# A nanobody against a DUF488 family protein, residue by residue

The target is a DUF488 family protein from the Terrabacteria group. The site is a mostly helical surface where leucines lie among arginines, a histidine and acidic side chains.

Target sequence: MTSTQVRVQRVYDTRRADGGARVLVDRVWPRGISKKDLHLDDWNSDVAPSSGLRKWYGHDPGKFAEFRRRYHAELREPNARQALERLLDQARDGVLVLLTATKDVEHSHAAVLADLLQR

Starting nanobody: EVQLVESGGGLVQPGGSLRLSCAASGFFFILYDMSWVRQAPGKGLEWIGTITYRGNTYYNPSLKSLVTISRDNSKNTLYLQMNSLRAEDTATYYCAASPDNDDPSDLSALLYWGQGTTVTVSS

The two are predicted to dock like this:
Amino acid sequence: MTSTQVRVQRVYDTRRADGGARVLVDRVWPRGISKKDLHLDDWNSDVAPSSGLRKWYGHDPGKFAEFRRRYHAELREPNARQALERLLDQARDGVLVLLTATKDVEHSHAAVLADLLQR
Amino acid sequence: EVQLVESGGGLVQPGGSLRLSCAASGFFFILYDMSWVRQAPGKGLEWIGTITYRGNTYYNPSLKSLVTISRDNSKNTLYLQMNSLRAEDTATYYCAASPDNDDPSDLSALLYWGQGTTVTVSS
């Protein structure tokens, strides 16, 4: 039985992961964090929502259901294929930690990705 | 190239059970709701049920006690378990995929379709 465990963590959380791949899923590099401090295995910026979708969403929890639907539509497009395939492969290889600078992790694109990748 | 390929159809006696499979390729299975639809000879399409990308199931109320839909995202495969089959269950069974939407029974939202597999229930 292959067990997939996908976690979301803020890049500013100093707790270390016990293993698995650490993948930044933000479009832009987090401010105030050096490459040395973050300990990334991969930076998958192409999986992040478009700028237009991010601006529309504004991290408004009341829009989360619609944000999820629109983000899923972006992920179905051919230009997201390679980025999403990389995440799927990483999730199947073991524990995957999705890293984001987003404050409200529960209503973030990273949470949408974790829900898709978990089973 | 998107493909949905049903299998497991055939001749079965009344009261019997049958498990259909649908193998998916050419798209990200985890991003789609998956549905089963059947068409009896000379009849229109009948929605059987839908399983969402998150695994929630919705069934045609008239069939709910007779069918179970499941999916295996690791194998890109959709399943339909049918029990207590009767002659009226004779039909071509189709697998279909849609983006998530508010009405899982809305057949017009089904984007990709398989070729179908035929189930014949005959004594």
């Amino acid at each position: 039985m292959t067990s997939t465990q996908v976690r979301v963590q803020r890049v500013y959380d100093t707790r270390r992961a016990d293993g698995g791949a650490r993948v930044l899923v933000d479009r832009v590099w987090p401010r105030g964090i050096s490459k040395k401090d973050l300990h990334l295995d991969d930076w998958n910026s192409d999986v992040a929502p478009s700028s237009g979708l991010r601006k529309w969403y504004g991290h408004d929890p009341g829009k989360f259901a619609e944000f999820r639907r629109r983000y899923h539509a972006e992920l179905r497009e051919p230009n997201a294929r390679q980025a999403l395939e990389r995440l799927l492969d990483q999730a199947r290889d073991g524990v995957l930690v999705l890293l984001t600078a987003t404050k409200d992790v529960e209503h973030s694109h990273a949470a949408v990705l974790a829900d898709l990748l978990q089973r | 190239e998107v493909q949905l390929v049903e299998s497991g159809g055939g001749l079965v006696q009344p009261g019997g059970s049958l498990r259909l499979s649908c193998a998916a390729s050419g798209f990200f299975f985890i991003l789609y709701d998956m549905s089963w639809v059947r068409q009896a000879p000379g009849k229109g399409l009948e929605w059987i049920g839908t399983i969402t990308y998150r695994g929630n199931t919705y069934y045609n109320p008239s069939l709910k006690s007779l069918v179970t839909i499941s999916r295996d995202n690791s194998k890109n495969t959709l399943y339909l378990q049918m029990n207590s089959l009767r002659a009226e269950d004779t039909a071509t069974y189709y697998c279909a995929a849609s983006p998530d939407n508010d009405d899982p029974s809305d057949l017009s939202a089904l984007l990709y379709w398989g070729q179908g597999t035929t189930v014949t229930v005959s004594s």

All structures and effects on binding described here are computed rather than measured. Residues are numbered sequentially along each chain, without an antibody numbering scheme.

The nanobody starts with its CDR1 loop against the target's leucines, CDR2 near the target's His72 and Asp115, and CDR3 beside the target's Arg76. Each candidate is made from, and compared with, the best design so far, called the incumbent.

## CDR3 beside the target's Arg76

Is D100E good or bad for binding? Good, the prediction says. The binder's Asp100 forms a salt bridge with the target's Arg76, whereas Glu100 only brushes the target's Arg69 and His72. Glutamate keeps the negative charge and reaches one carbon farther, but these sparse contacts do not explain the gain. This candidate becomes the incumbent, and Glu100 is carried forward.

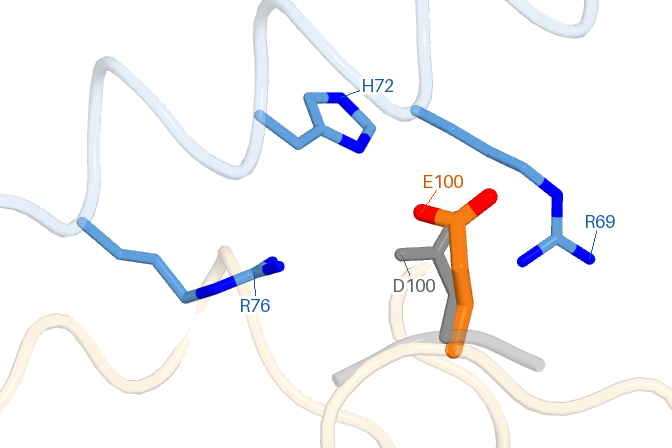
D100E is shown with the old side chain in gray, the new one in orange, and the target's Arg69, His72 and Arg76 in blue. Here and below, any dashes link polar atoms that lie close in one sampled model; the description keeps to bonds found in a majority of the models.

With P99I, does the binder become less sticky toward the target? Yes, it is predicted to be far less sticky. The binder's Pro99 only grazes the target's Arg76, yet with isoleucine the complex cannot be modelled reliably. Proline restricts the backbone, but the loss could equally reflect a poor fit for isoleucine, which branches close to the main chain. Pro99 stays.

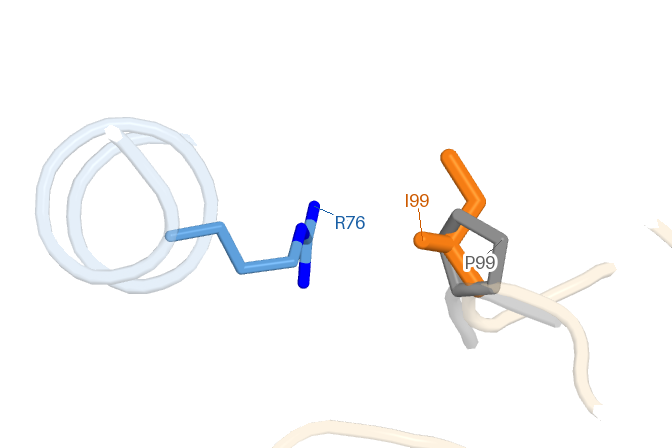
P99I is shown beside the target's Arg76.

## CDR1 and CDR2 across the helices

Should Y53H be considered a gain-of-binding mutation? No, it brings a large predicted loss. In the incumbent, Tyr53 of CDR2 rests against the target's His72 and Leu116, while the histidine candidate has no dependable placement. Histidine is smaller and more polar, so an aromatic ring alone does not seem to satisfy this position.

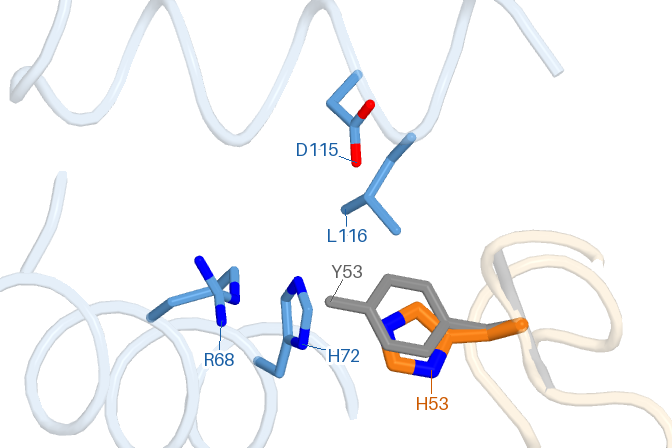
Y53H is laid onto the incumbent's pose, with the target's Arg68, His72, Asp115 and Leu116.

Does L31T disrupt the binder's association with the target? Yes, the computed association is severely disrupted. Leu31 of CDR1 nestles among the target's His72, Leu75, Arg76 and Leu116, with a backbone hydrogen bond to that arginine. With threonine, no convincing complex emerges. Its short, polar side chain probably cannot fill the greasy space that leucine occupies.

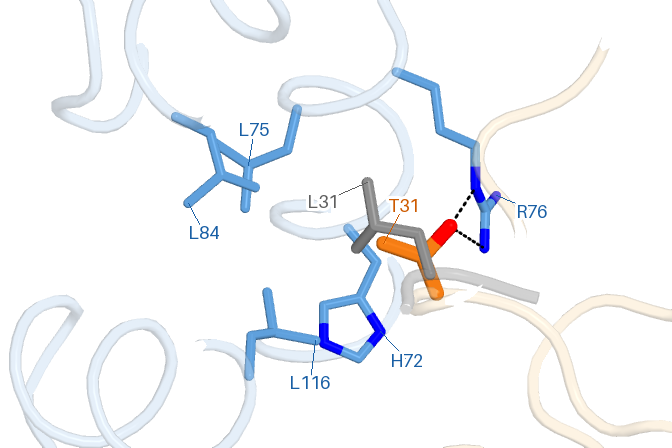
L31T is shown among the target's His72, Leu75, Arg76, Leu84 and Leu116.

Does Y53R strengthen the binder's hold on the target? No, predicted binding gets much weaker. The tyrosine that lies against the target's His72 and Leu116 is gone, and the nanobody's position becomes uncertain. A plausible reason is that arginine brings a positive charge to a partly nonpolar patch already flanked by target arginines.

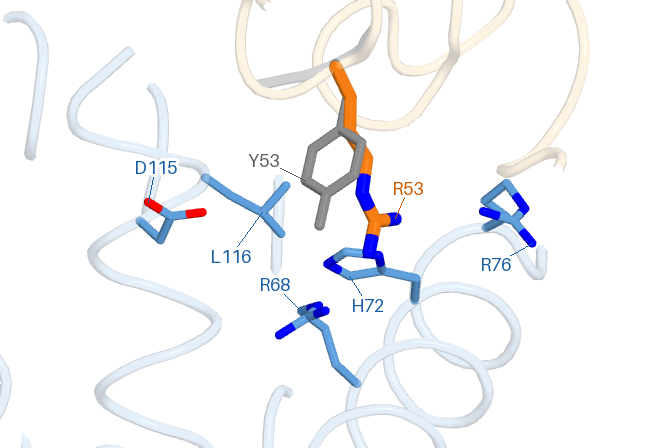
Y53R is overlaid on the incumbent's pose, with the target's Arg68, His72, Arg76, Asp115 and Leu116.

Would the Y32Q candidate bind more weakly than the incumbent, or more strongly? Far more weakly, by prediction. Tyr32 of CDR1 leans on the target's Arg76, and glutamine leaves no trustworthy arrangement to inspect. An aromatic ring offers a broad face to an arginine side chain, which a flexible amide probably cannot match.

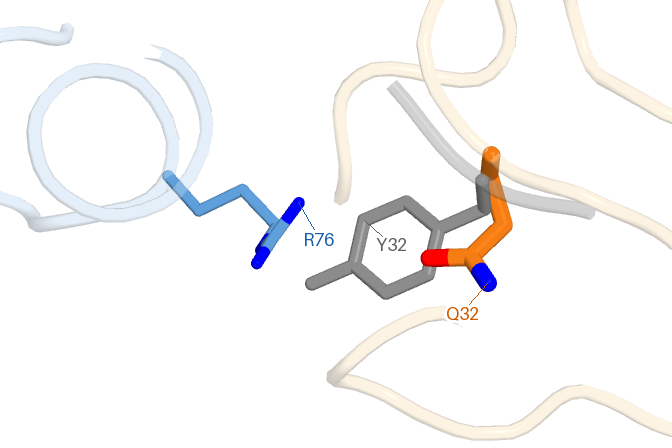
Y32Q is placed on the incumbent's pose beside the target's Arg76.

Is I30T good or bad for binding? Very bad, as modelled. Ile30 of CDR1 meets the target's Leu88 and Leu116, but the threonine candidate finds no clear seat. Threonine keeps the branched shape while losing carbon and adding a hydroxyl, which suggests that these leucines need a fully nonpolar partner.

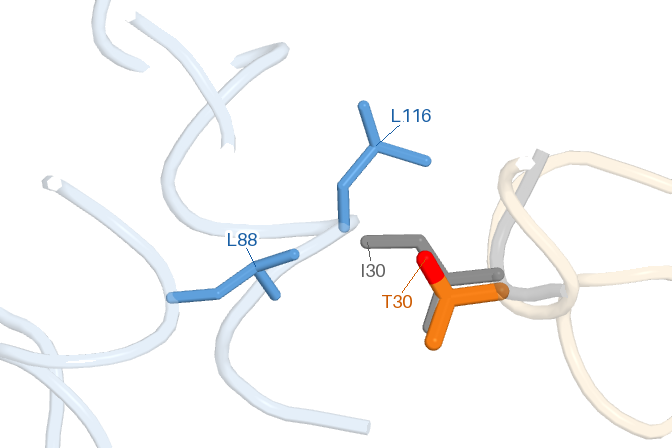
I30T is laid onto the incumbent's pose with the target's Leu88 and Leu116.

## CDR2 near the target's C-terminal end

Does Y53E make the binder less sticky? Yes, it is expected to be less sticky. Where the binder's tyrosine presses on the target's His72 and Leu116, glutamate only skims His72. The binder's framework residue Asn73 also loses both its packing against the target's Arg119 and its hydrogen bond to that residue's backbone. Despite the nearby arginines, a negative charge apparently does not repay the lost contact.

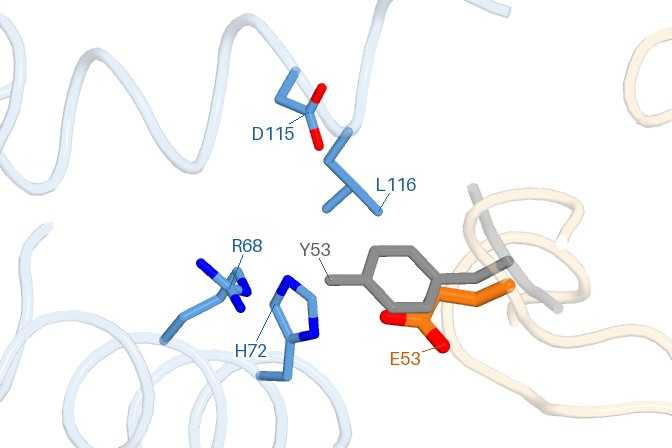
Y53E is shown with the target's Arg68, His72, Asp115 and Leu116.

Does R54E count as a gain-of-binding mutation? No, it loses predicted binding. In the incumbent, Arg54 of CDR2 forms a salt bridge with the target's Asp115 and meets the target's Arg119 through packing and a backbone hydrogen bond. It also lies close to the positive charges of the target's Arg68 and Arg119, so reversing its charge might look attractive. Glu54, however, keeps only the packing against Arg119. The lost bonds seem to matter more than any relief from repulsion.

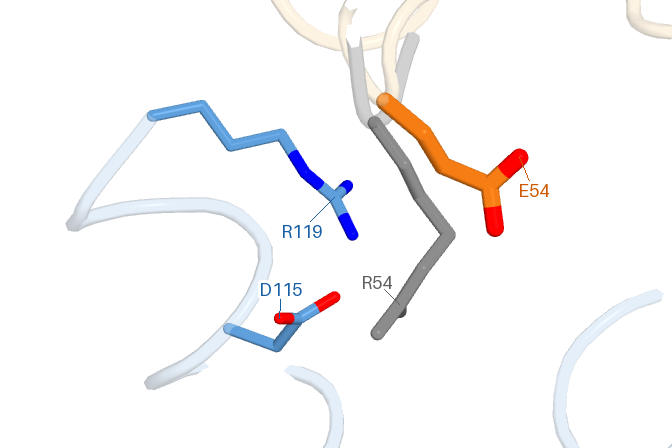
R54E is shown with the target's Asp115 and Arg119.

Does R54Y disrupt association with the target? Yes, and the predicted disruption is large. Tyrosine cannot reproduce the salt bridge from the binder's Arg54 to the target's Asp115, and this candidate yields no reliable complex. With both an acidic and an aromatic replacement faring worse, the positive charge or reach of arginine appears useful here. Arg54 stays.

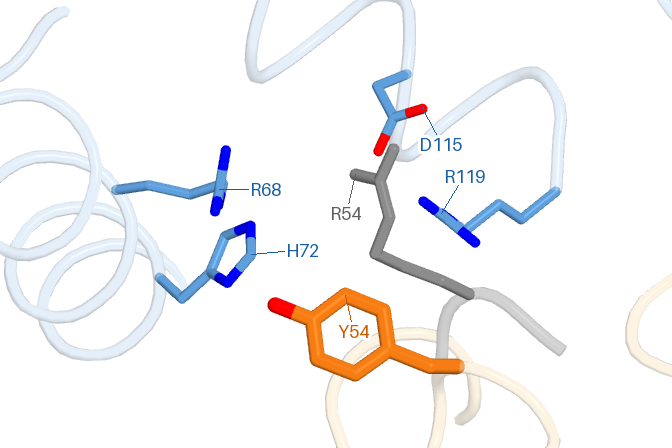
R54Y is shown with the target's Arg68, His72, Asp115 and Arg119.

## CDR3 and CDR1, from the target's Arg76 to its leucines

Does P99Y strengthen the binder's grip? No, computed binding stays roughly where it was. Tyr99 in CDR3 lies against the target's Arg76, which proline hardly reaches, but the extra contact brings no clear benefit, and the incumbent keeps Pro99. Proline is evidently not essential, so the loss with P99I more likely reflects something particular to isoleucine, such as its branching.

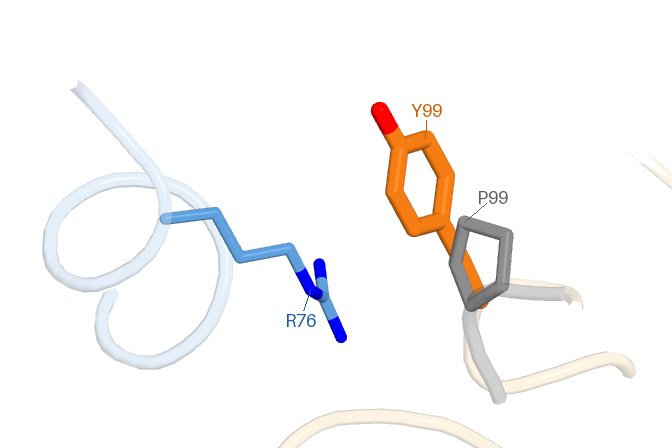
P99Y is shown next to the target's Arg76.

Would the Y32I candidate bind more weakly or more strongly than the incumbent? Much more weakly, the prediction suggests. Without the binder's Tyr32 ring against the target's Arg76, the modelled complex is too uncertain to read. Neither polar glutamine nor nonpolar isoleucine stands in for tyrosine, which points to the value of its flat ring, although its hydroxyl may also contribute.

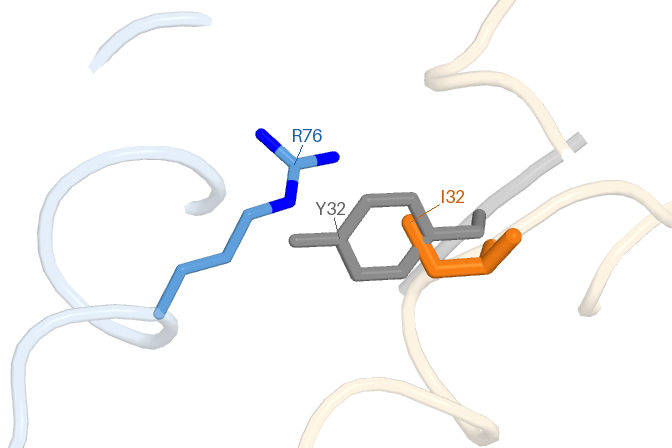
Y32I is shown beside the target's Arg76.

Is F28P good or bad for binding? Bad, by a wide predicted margin. Phe28 of CDR1 spreads over the target's Arg81, Leu84, Glu85 and Leu88, whereas the proline candidate has no well-defined position. Proline removes the large aromatic surface and may also bend the loop, and this mutation cannot separate the two effects.

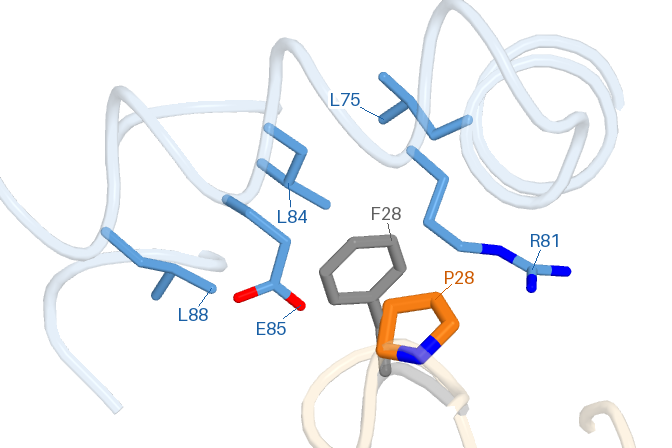
F28P is shown with the target's Leu75, Arg81, Leu84, Glu85 and Leu88.

With I30W, does the binder become less sticky? Yes, far less sticky in the calculation. The binder's Ile30 fits against the target's Leu88 and Leu116, while tryptophan gives no credible fit. Tryptophan is largely hydrophobic but probably too bulky. Taken with I30T, this suggests that both size and nonpolar character matter, and Ile30 stays.

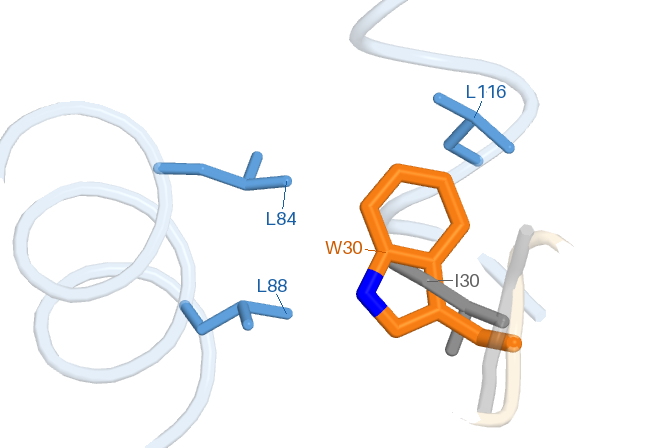
I30W is overlaid on the incumbent's pose with the target's Leu84, Leu88 and Leu116.

## CDR3 and CDR2 in and around the interface

Should N101T be considered a gain-of-binding mutation? No, its predicted effect is neutral. Neither asparagine nor threonine at this CDR3 position makes lasting contact with the target, which probably explains the indifference. The incumbent keeps Asn101.

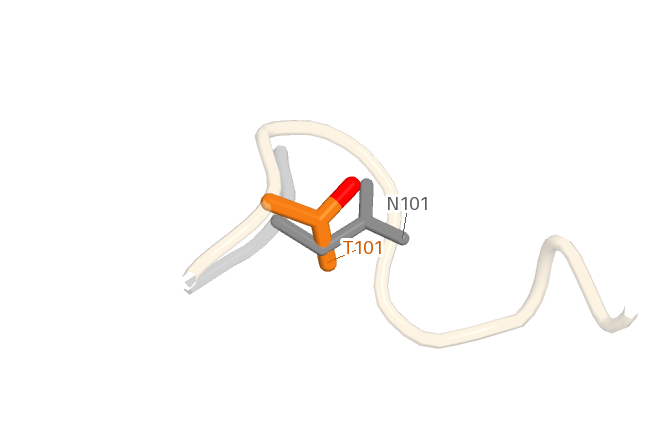
N101T is shown with no target residue close enough to be drawn.

Does Y53L disrupt the binder's association with the target? No, predicted association is greatly promoted. In CDR2, Tyr53 contacts the target's His72 and Leu116, and Leu53 retains only His72, but new contacts appear elsewhere. The binder's Arg54 now rests against the target's Arg68, while its Glu100 settles against the target's His72 and forms a salt bridge with the target's Arg76.

A compact, nonpolar side chain may let the neighboring loops sit more snugly. That reading also fits the losses with histidine, arginine and glutamate, all of them polar or charged. This candidate becomes the incumbent.

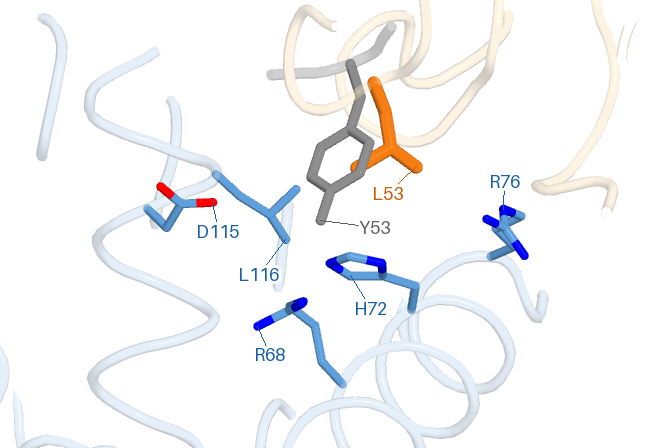
Y53L is shown with the target's Arg68, His72, Arg76, Asp115 and Leu116.

## The interface as a whole

The best design overall carries D100E and Y53L. Its predicted binding is far better than that of the starting nanobody, and its interface is modelled with moderate confidence.

Final nanobody: EVQLVESGGGLVQPGGSLRLSCAASGFFFILYDMSWVRQAPGKGLEWIGTITLRGNTYYNPSLKSLVTISRDNSKNTLYLQMNSLRAEDTATYYCAASPENDDPSDLSALLYWGQGTTVTVSS

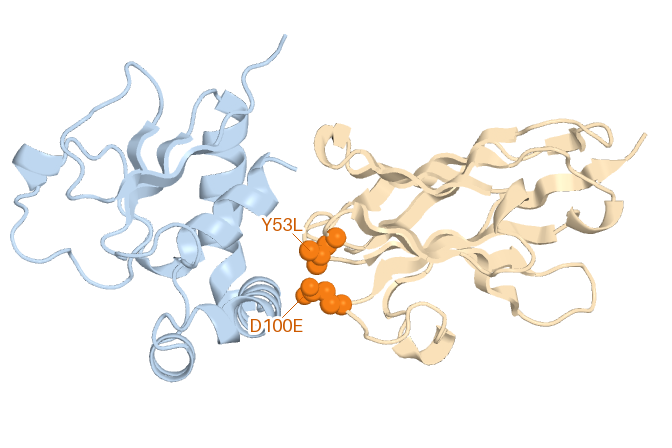
The whole final complex is shown with the target in pale blue, the binder in pale orange, and the side chains that differ from the start as orange spheres.

The predictions favor a binder whose CDR1 covers the target's leucines with well-fitted hydrophobic side chains: a broad ring at Phe28, and medium-sized aliphatic groups at Ile30 and Leu31. Beside them, the binder's Tyr32 supplies an aromatic partner for the target's Arg76. At binder position 53, leucine against the target's His72 is the best of the residues tried.

Around this core, the predictions favor specific polar pairings. The binder's Arg54 pairs with the target's Asp115, and its Glu100 pairs with the target's Arg76 while hydrogen bonding to the target's His72. The binder's Asn73 adds a framework contact with the target's Arg119, though no candidate tests its importance.

On the binder, the changes to avoid are threonine at 30 or 31, tryptophan at 30, proline at 28, isoleucine at 99, histidine or a charged residue at 53, and loss of the ring at 32 or the arginine at 54. Tyrosine at 99 and threonine at 101 are tolerated, but offer no predicted gain.